A phenylalanine on one of the target's helices, with leucines around it and a pair of glutamates nearby, marks this site on the serine/threonine-protein kinase BtrW from Syntrophorhabdus. A 65-residue minibinder lays its first two helices across that partly greasy, partly acidic surface.

The target sequence is: MKIISTTVLPAKLEHLPTFIEAVTAAATHGGVDQKRLFNIELAMEEVLTNIMHYAYEGAEGDIRVVCRSDSQQWFTIEIIDNGKAFDMTAVPTPDLTGTLSERKIGGLGIHFVKTLTDNVLYRREGNRNILEMKISLVFSAVQ

The starting binder is: KQEILLLYREARQLMVKSKNPELKQAYNNIMLKLLEFLATGDPKIEREVIENFKWVIEEFKKELQ

Predicted complex (target, then binder):
Amino acid sequence: MKIISTTVLPAKLEHLPTFIEAVTAAATHGGVDQKRLFNIELAMEEVLTNIMHYAYEGAEGDIRVVCRSDSQQWFTIEIIDNGKAFDMTAVPTPDLTGTLSERKIGGLGIHFVKTLTDNVLYRREGNRNILEMKISLVFSAVQ
Amino acid sequence: KQEILLLYREARQLMVKSKNPELKQAYNNIMLKLLEFLATGDPKIEREVIENFKWVIEEFKKELQ
Repeated sequence: MKIISTTVLPAKLEHLPTFIEAVTAAATHGGVDQKRLFNIELAMEEVLTNIMHYAYEGAEGDIRVVCRSDSQQWFTIEIIDNGKAFDMTAVPTPDLTGTLSERKIGGLGIHFVKTLTDNVLYRREGNRNILEMKISLVFSAVQ
Repeated sequence: KQEILLLYREARQLMVKSKNPELKQAYNNIMLKLLEFLATGDPKIEREVIENFKWVIEEFKKELQ
């Protein structure tokens, strides 16, 4: 996997467009299909705003986003923070079969990310949260 | 679309500040419709998403005044 881009900025909403632009540019160069670029933008919005809201809780901190591609099978986005441990992949998906009045508020973030990407994994390494999203560069043969 | 991304961004920033559970649920339902649009490409659903984001943004702004 070759590194296509690395972006490090404070975990502040004013930097959100810069992160998104860097990731979409990296995805284009890494071979991600055009129609999936919008899905990546939405997934990044959800993940980054979650980190900006949760990880530092008013304290100062950075977000590091690393994009990699093998130009054949996978484009990956690794999102790293040094905030409080929080595994968004472990948050229960709300019951989507109930009525609006029966659904719990919140909890759609990981469902949104899982729907828009091909895989998402979380790990905690020391003081670092690491979220990895993978986007397939290969369309299945539809024959 | 770029319009949906801009609306989503504004709506989410307001949603995290909101203390109104009914508006937050409305936001979540719009997100589910957005996923349906992305899966189907249906322009009717696209229009619904755009109109509903505009509506919920205005409701959040009224709440947060």

All structures and binding effects here come from a computer model, and none is measured. Each mutant is built on and compared with the template, the leading design at that point. Substitutions are always in the binder.

What happens when R12H and N28Y are made together?

Predicted binding hardly moves, and the starting design remains the template. On helix 1, histidine still touches target E46 and T49 but gives up arginine's salt bridge and hydrogen bond. On helix 2, tyrosine reaches target I105 as well as L108, while elsewhere binder V16 meets target H53. These gains and losses may cancel.

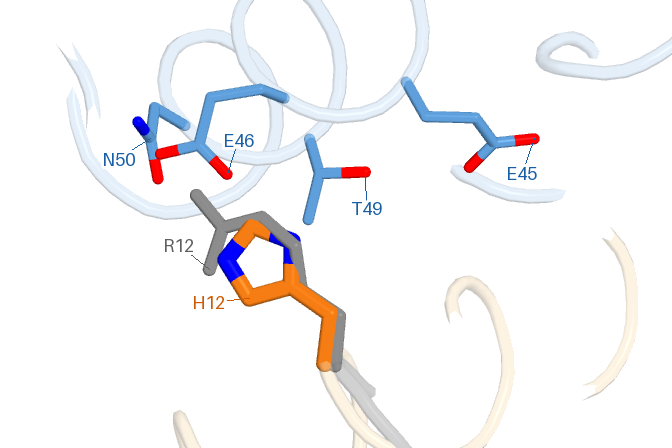
R12H is shown with the old side chain in gray, the new one in orange, and target E45, E46, T49 and N50 in blue. These views use one predicted model apiece and draw its polar contacts as dashes; the text counts only contacts that most of the models share.

How does Y8T compare?

It is about as likely to bind, by the model, and is not kept. Tyrosine rests against target L42 and E45 and hydrogen-bonds to E46, whereas the shorter threonine reaches only L42. Binder R12 also loses its hydrogen bond to target T49. The contacts do not explain why these losses are tolerated.

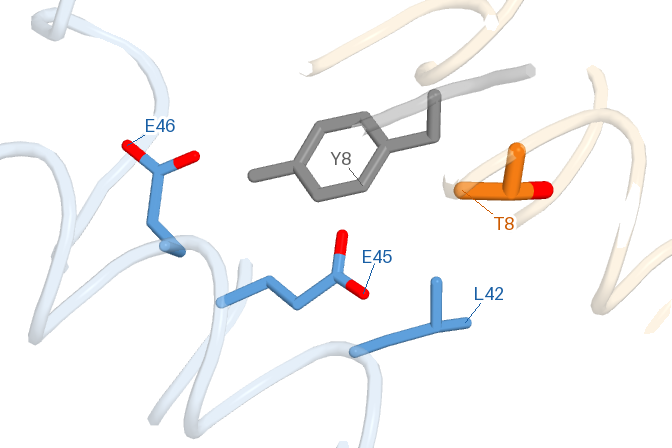
Y8T appears beside target L42, E45 and E46.

What does V16F do on helix 1?

The prediction stays level, so the template keeps valine. Valine has no lasting partner, while phenylalanine reaches target H53 and Y54. Binder R12 gains hydrogen bonds to target N50 and the E46 backbone, and binder Q13 meets target L13. Added contacts evidently need not improve a design.

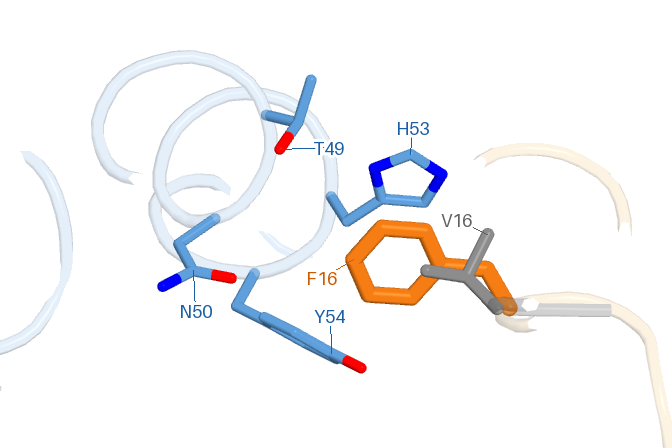
V16F is drawn with target T49, N50, H53 and Y54.

What about removing a hydroxyl with Y8F?

This is expected to help, and the mutant becomes the template. The ring loses its hydrogen bond to target E46, keeps L42 and E45, and adds F112. Binder R12 switches its hydrogen bond from target T49 to N50, and binder L38 reaches target L42. A wholly nonpolar ring probably suits the space beside L42 and F112.

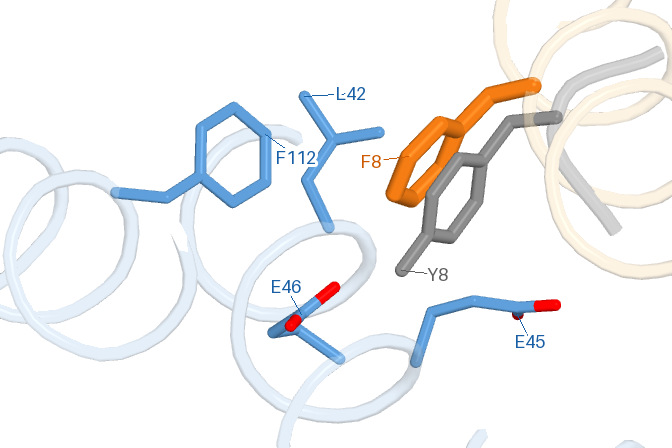
Y8F is shown among target L42, E45, E46 and F112.

How does K1Y fare at the binder's N-terminus?

The model rates it less likely to bind, and it is dropped. Lysine only grazes target F38, while tyrosine settles against it, so the contacts offer no clear reason for the decline.

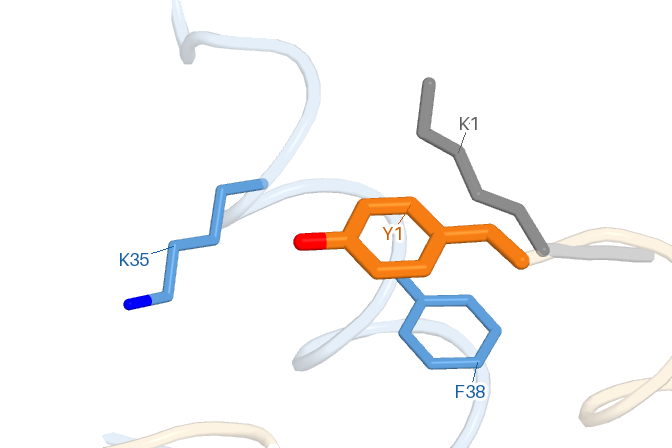
K1Y appears with target K35 and F38.

And K1E at the same position?

No real change is expected, and lysine stays. Glutamate also lies against target F38. The sign of the charge seems unimportant here, and neither substitution turns closer contact into a predicted gain.

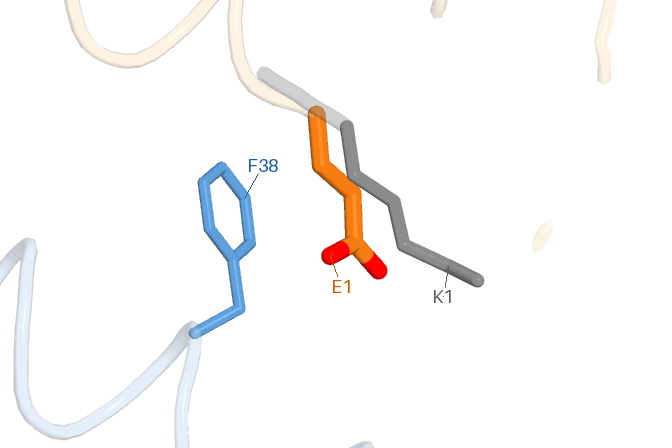
K1E is drawn beside target F38.

What does V16F do in the template carrying F8?

Here it is expected to help, and it is carried forward. Valine merely brushes target H53, but phenylalanine covers T49, H53 and Y54. Binder R12 trades packing against target T49 for hydrogen bonds to T49 and the E46 backbone, and binder K1 meets target F38. An aromatic ring plausibly suits these aromatic neighbors, though its benefit depends on context: the two V16F mutants differ only at position 8.

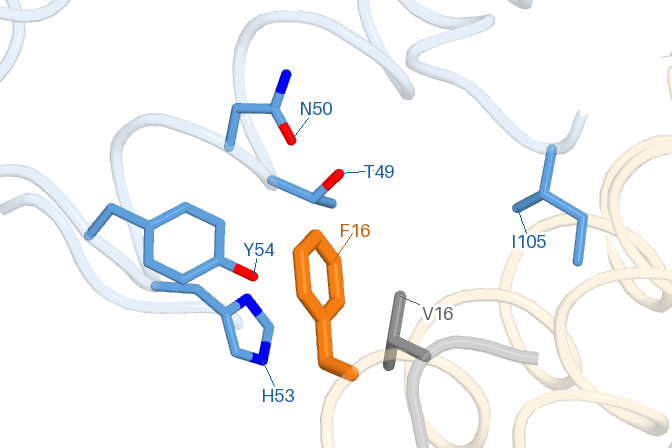
V16F is shown with target T49, N50, H53, Y54 and I105.

What follows from Q13T, a turn away on helix 1?

The mutant is far less likely to bind, by the model, so glutamine stays. A faint contact with target L13 disappears, and binder K1 leaves target F38. That hardly explains so large a drop, although threonine's branching near the backbone may strain the helix.

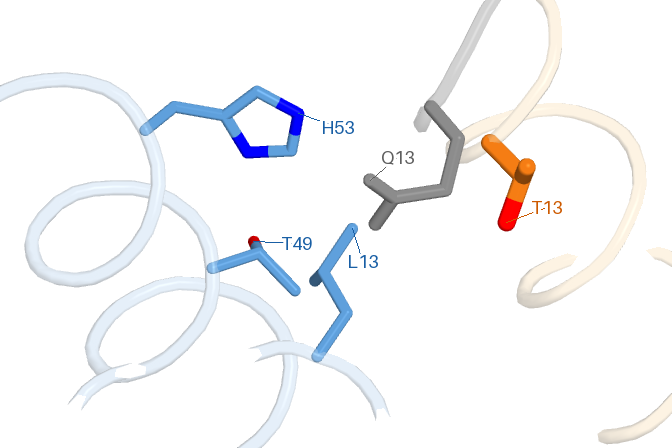
Q13T appears with target L13, T49 and H53.

How do L5Y and F8R behave as a pair?

They are expected to hurt badly, and neither is kept. Tyrosine turns leucine's light contacts into firmer ones with target F38, E41 and E45, including a hydrogen bond to E45. Arginine forms salt bridges with target E45 and E46 but loses F112, and binder R12 loses its hydrogen bonds to target N50 and the E46 backbone. Placing a charge beside target L42 may cost more than the bridges repay, but neither substitution can be blamed alone.

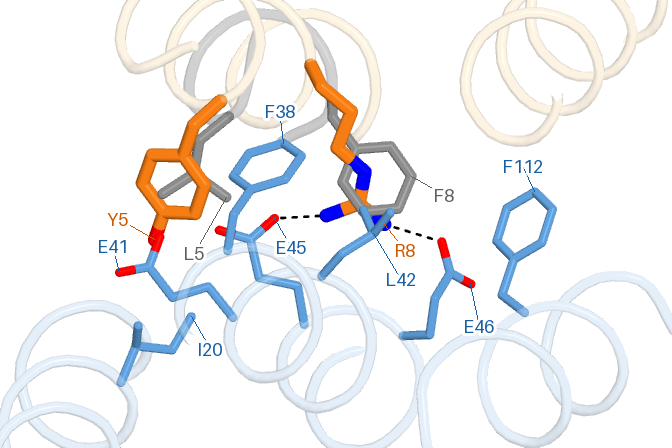
F8R and L5Y are drawn with target residues including F38, E41, L42, E45, E46 and F112.

What is the effect of L35S on helix 2?

Binding becomes much less likely in the model, and leucine is retained. Leucine nestles against target F112, T115 and L116, whereas serine offers only a hydrogen bond to H111. Among other shifts, binder L34 loses target L42. A small polar group probably leaves this hydrophobic patch poorly covered.

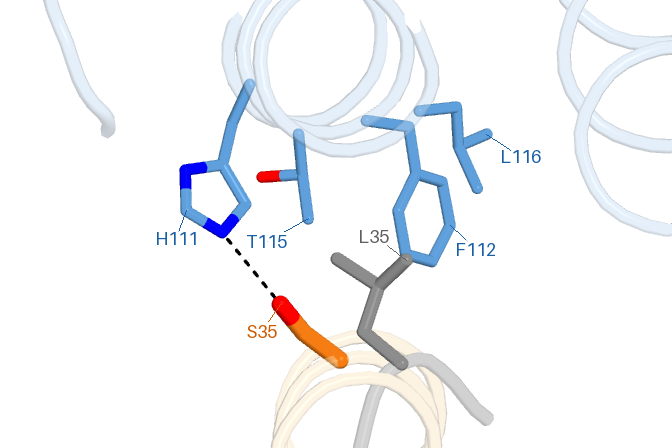
L35S is shown against target H111, F112, T115 and L116.

Does exchanging one positive residue for another, R12K, matter?

It is expected to help, and lysine joins the template. It preserves arginine's salt bridge to target E46 and the hydrogen bonds to T49, N50 and the E46 backbone. Its packing shifts from E46 to T49, and binder M31 gains target L108. The slimmer side chain may fit this polar cluster more comfortably.

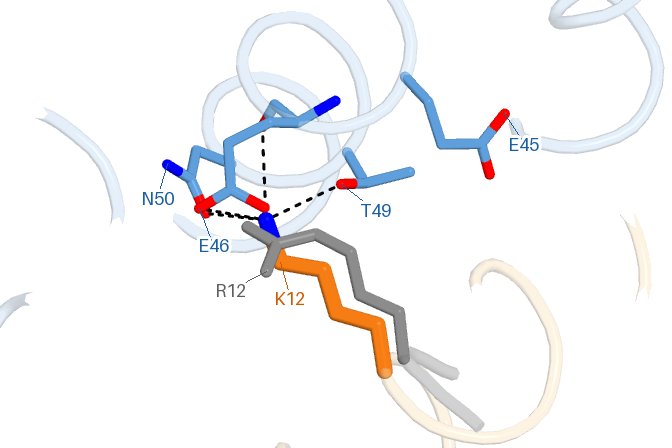
R12K appears with target E45, E46, T49 and N50.

What about P21L and L38A, at opposite ends of helix 2?

By the model, this mutant is more likely to bind, and both substitutions are kept. Proline only skims target I105, while leucine rests on the target's loop residue L100. Alanine keeps target F38 but loses L42. Binder F37 replaces binder I4 against target F38, and binder L5 settles onto target E41. The gain could come from either end.

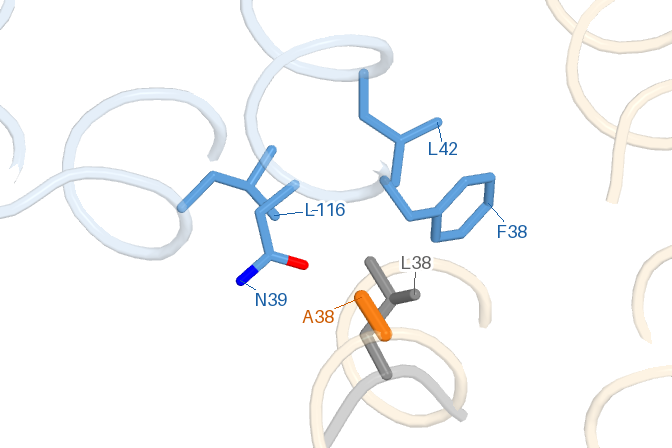
L38A is drawn with target F38, N39, L42 and L116.

Does L21V change the picture?

It is expected to be neutral, and the template keeps leucine. Valine makes only glancing contact with target L100, E102 and I105, which suggests that firm packing against L100 is not essential.

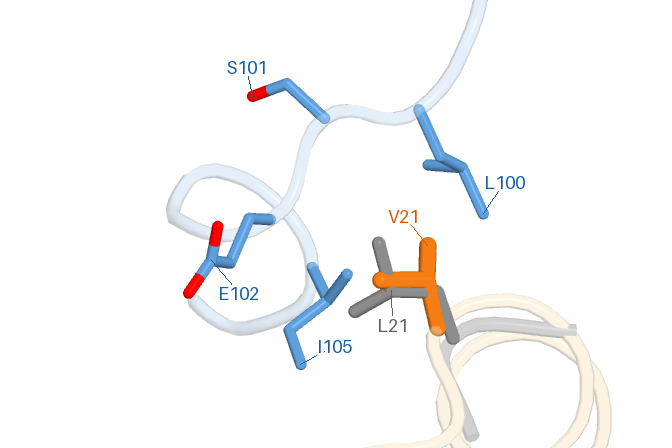
L21V is shown near target L100, S101, E102 and I105.

How does L34I fare on helix 2?

The model finds it about equally likely to bind, so leucine remains. Both isomers touch target L42 and F112, and this nonpolar spot appears to accept either shape.

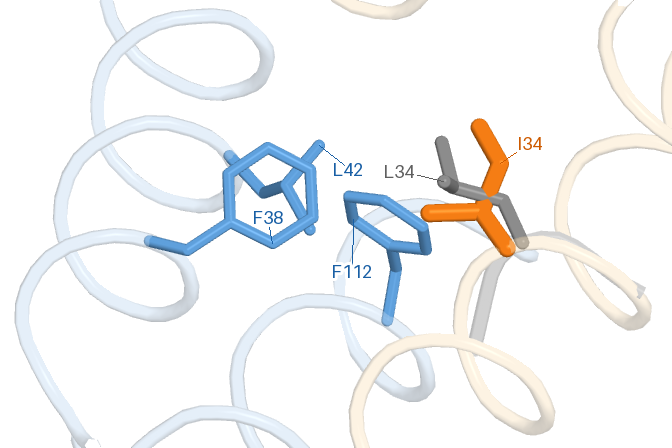
L34I appears beside target F38, L42 and F112.

What happens when R9D reverses a charge on helix 1?

This is expected to hurt, and it is set aside. Arginine lies along target L16 and forms a salt bridge with E45. Aspartate loses both interactions and puts its negative charge close to E45, so repulsion probably adds to the cost.

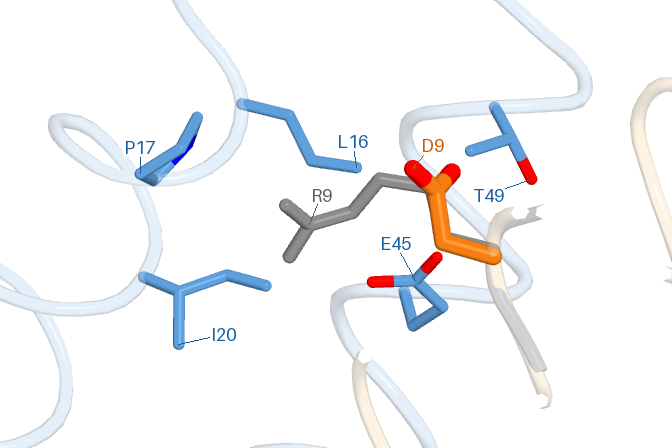
R9D is drawn with target L16, P17, I20, E45 and T49.

What does L5Y do when paired with Y27N?

The mutant is far less likely to bind, by the model, and the template stands. Tyrosine at position 5 extends from target E41 to I20 and L42, while asparagine on helix 2 loses a slight contact with target E46. Binder K12 loses its hydrogen bonds to target T49 and the E46 backbone. Both L5Y mutants disturb position 12, hinting that the bulk displaces helix 1, but L5Y is never tested alone.

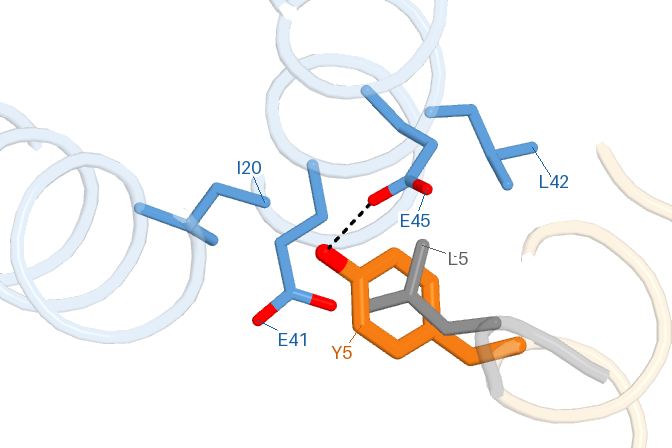
L5Y is shown among target I20, E41, L42 and E45.

How do K12G and F16P compare with the template?

Together they are expected to hurt, and neither is adopted. Glycine removes lysine's salt bridge and hydrogen bonds, leaving a trace of contact with target T49. Proline keeps target H53 but loses Y54. Both residues also tend to destabilize helices, and their shares of the loss cannot be separated.

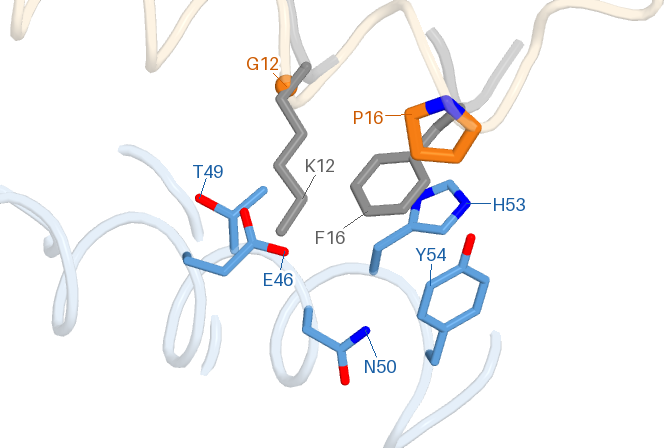
K12G and F16P appear with target E46, T49, N50, H53 and Y54.

What does M31L do in the middle of helix 2?

Predicted binding is essentially unchanged, and methionine stays. Either side chain sits against target L108 and F112, so similar nonpolar bulk seems sufficient.

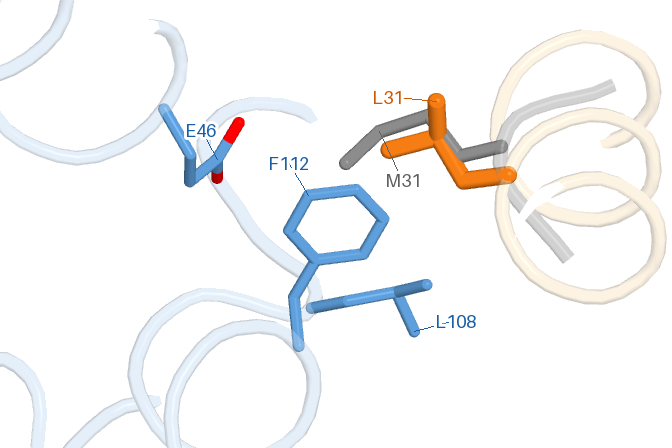
M31L is drawn with target E46, L108 and F112.

Which design ranks highest overall?

It is the template carrying Y8F, R12K, V16F, P21L and L38A. By the model, it is far more likely to bind than the starting design, and its interface is predicted with confidence.

Its sequence is: KQEILLLFREAKQLMFKSKNLELKQAYNNIMLKLLEFAATGDPKIEREVIENFKWVIEEFKKELQ

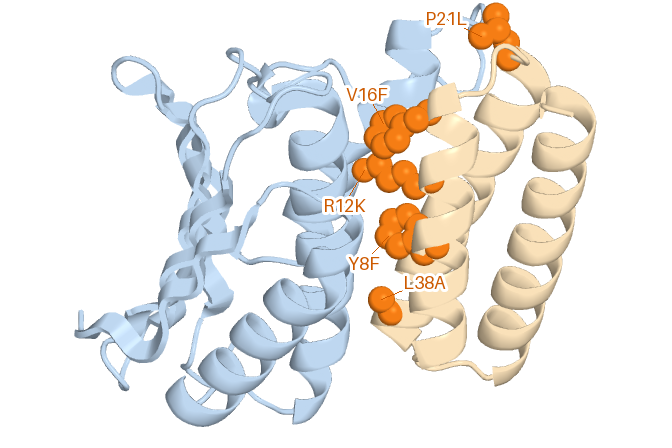
The whole final complex shows the target in pale blue and the binder in pale orange, with side chains that differ from the start as orange spheres.

What does this target want from a binder?

On binder helix 1, the predictions favor phenylalanine at position 8 against target L42 and F112, arginine at 9 opposite target E45, and lysine at 12 among target E46, T49 and N50. With binder F8 present, they also favor phenylalanine at 16 against target H53 and Y54.

On helix 2, they favor nonpolar side chains around target F112, notably leucine at binder position 35. Methionine or leucine serves at 31, and leucine or isoleucine at 34. Leucine or valine at 21 does well in combination with alanine at 38.

The predictions argue against aspartate at binder position 9, threonine at 13, serine at 35 and tyrosine at 1. They also disfavor L5Y paired with F8R or Y27N, and K12G paired with F16P. New hydrogen bonds or salt bridges do not rescue the modelled mutants that give up hydrophobic contact with target F112.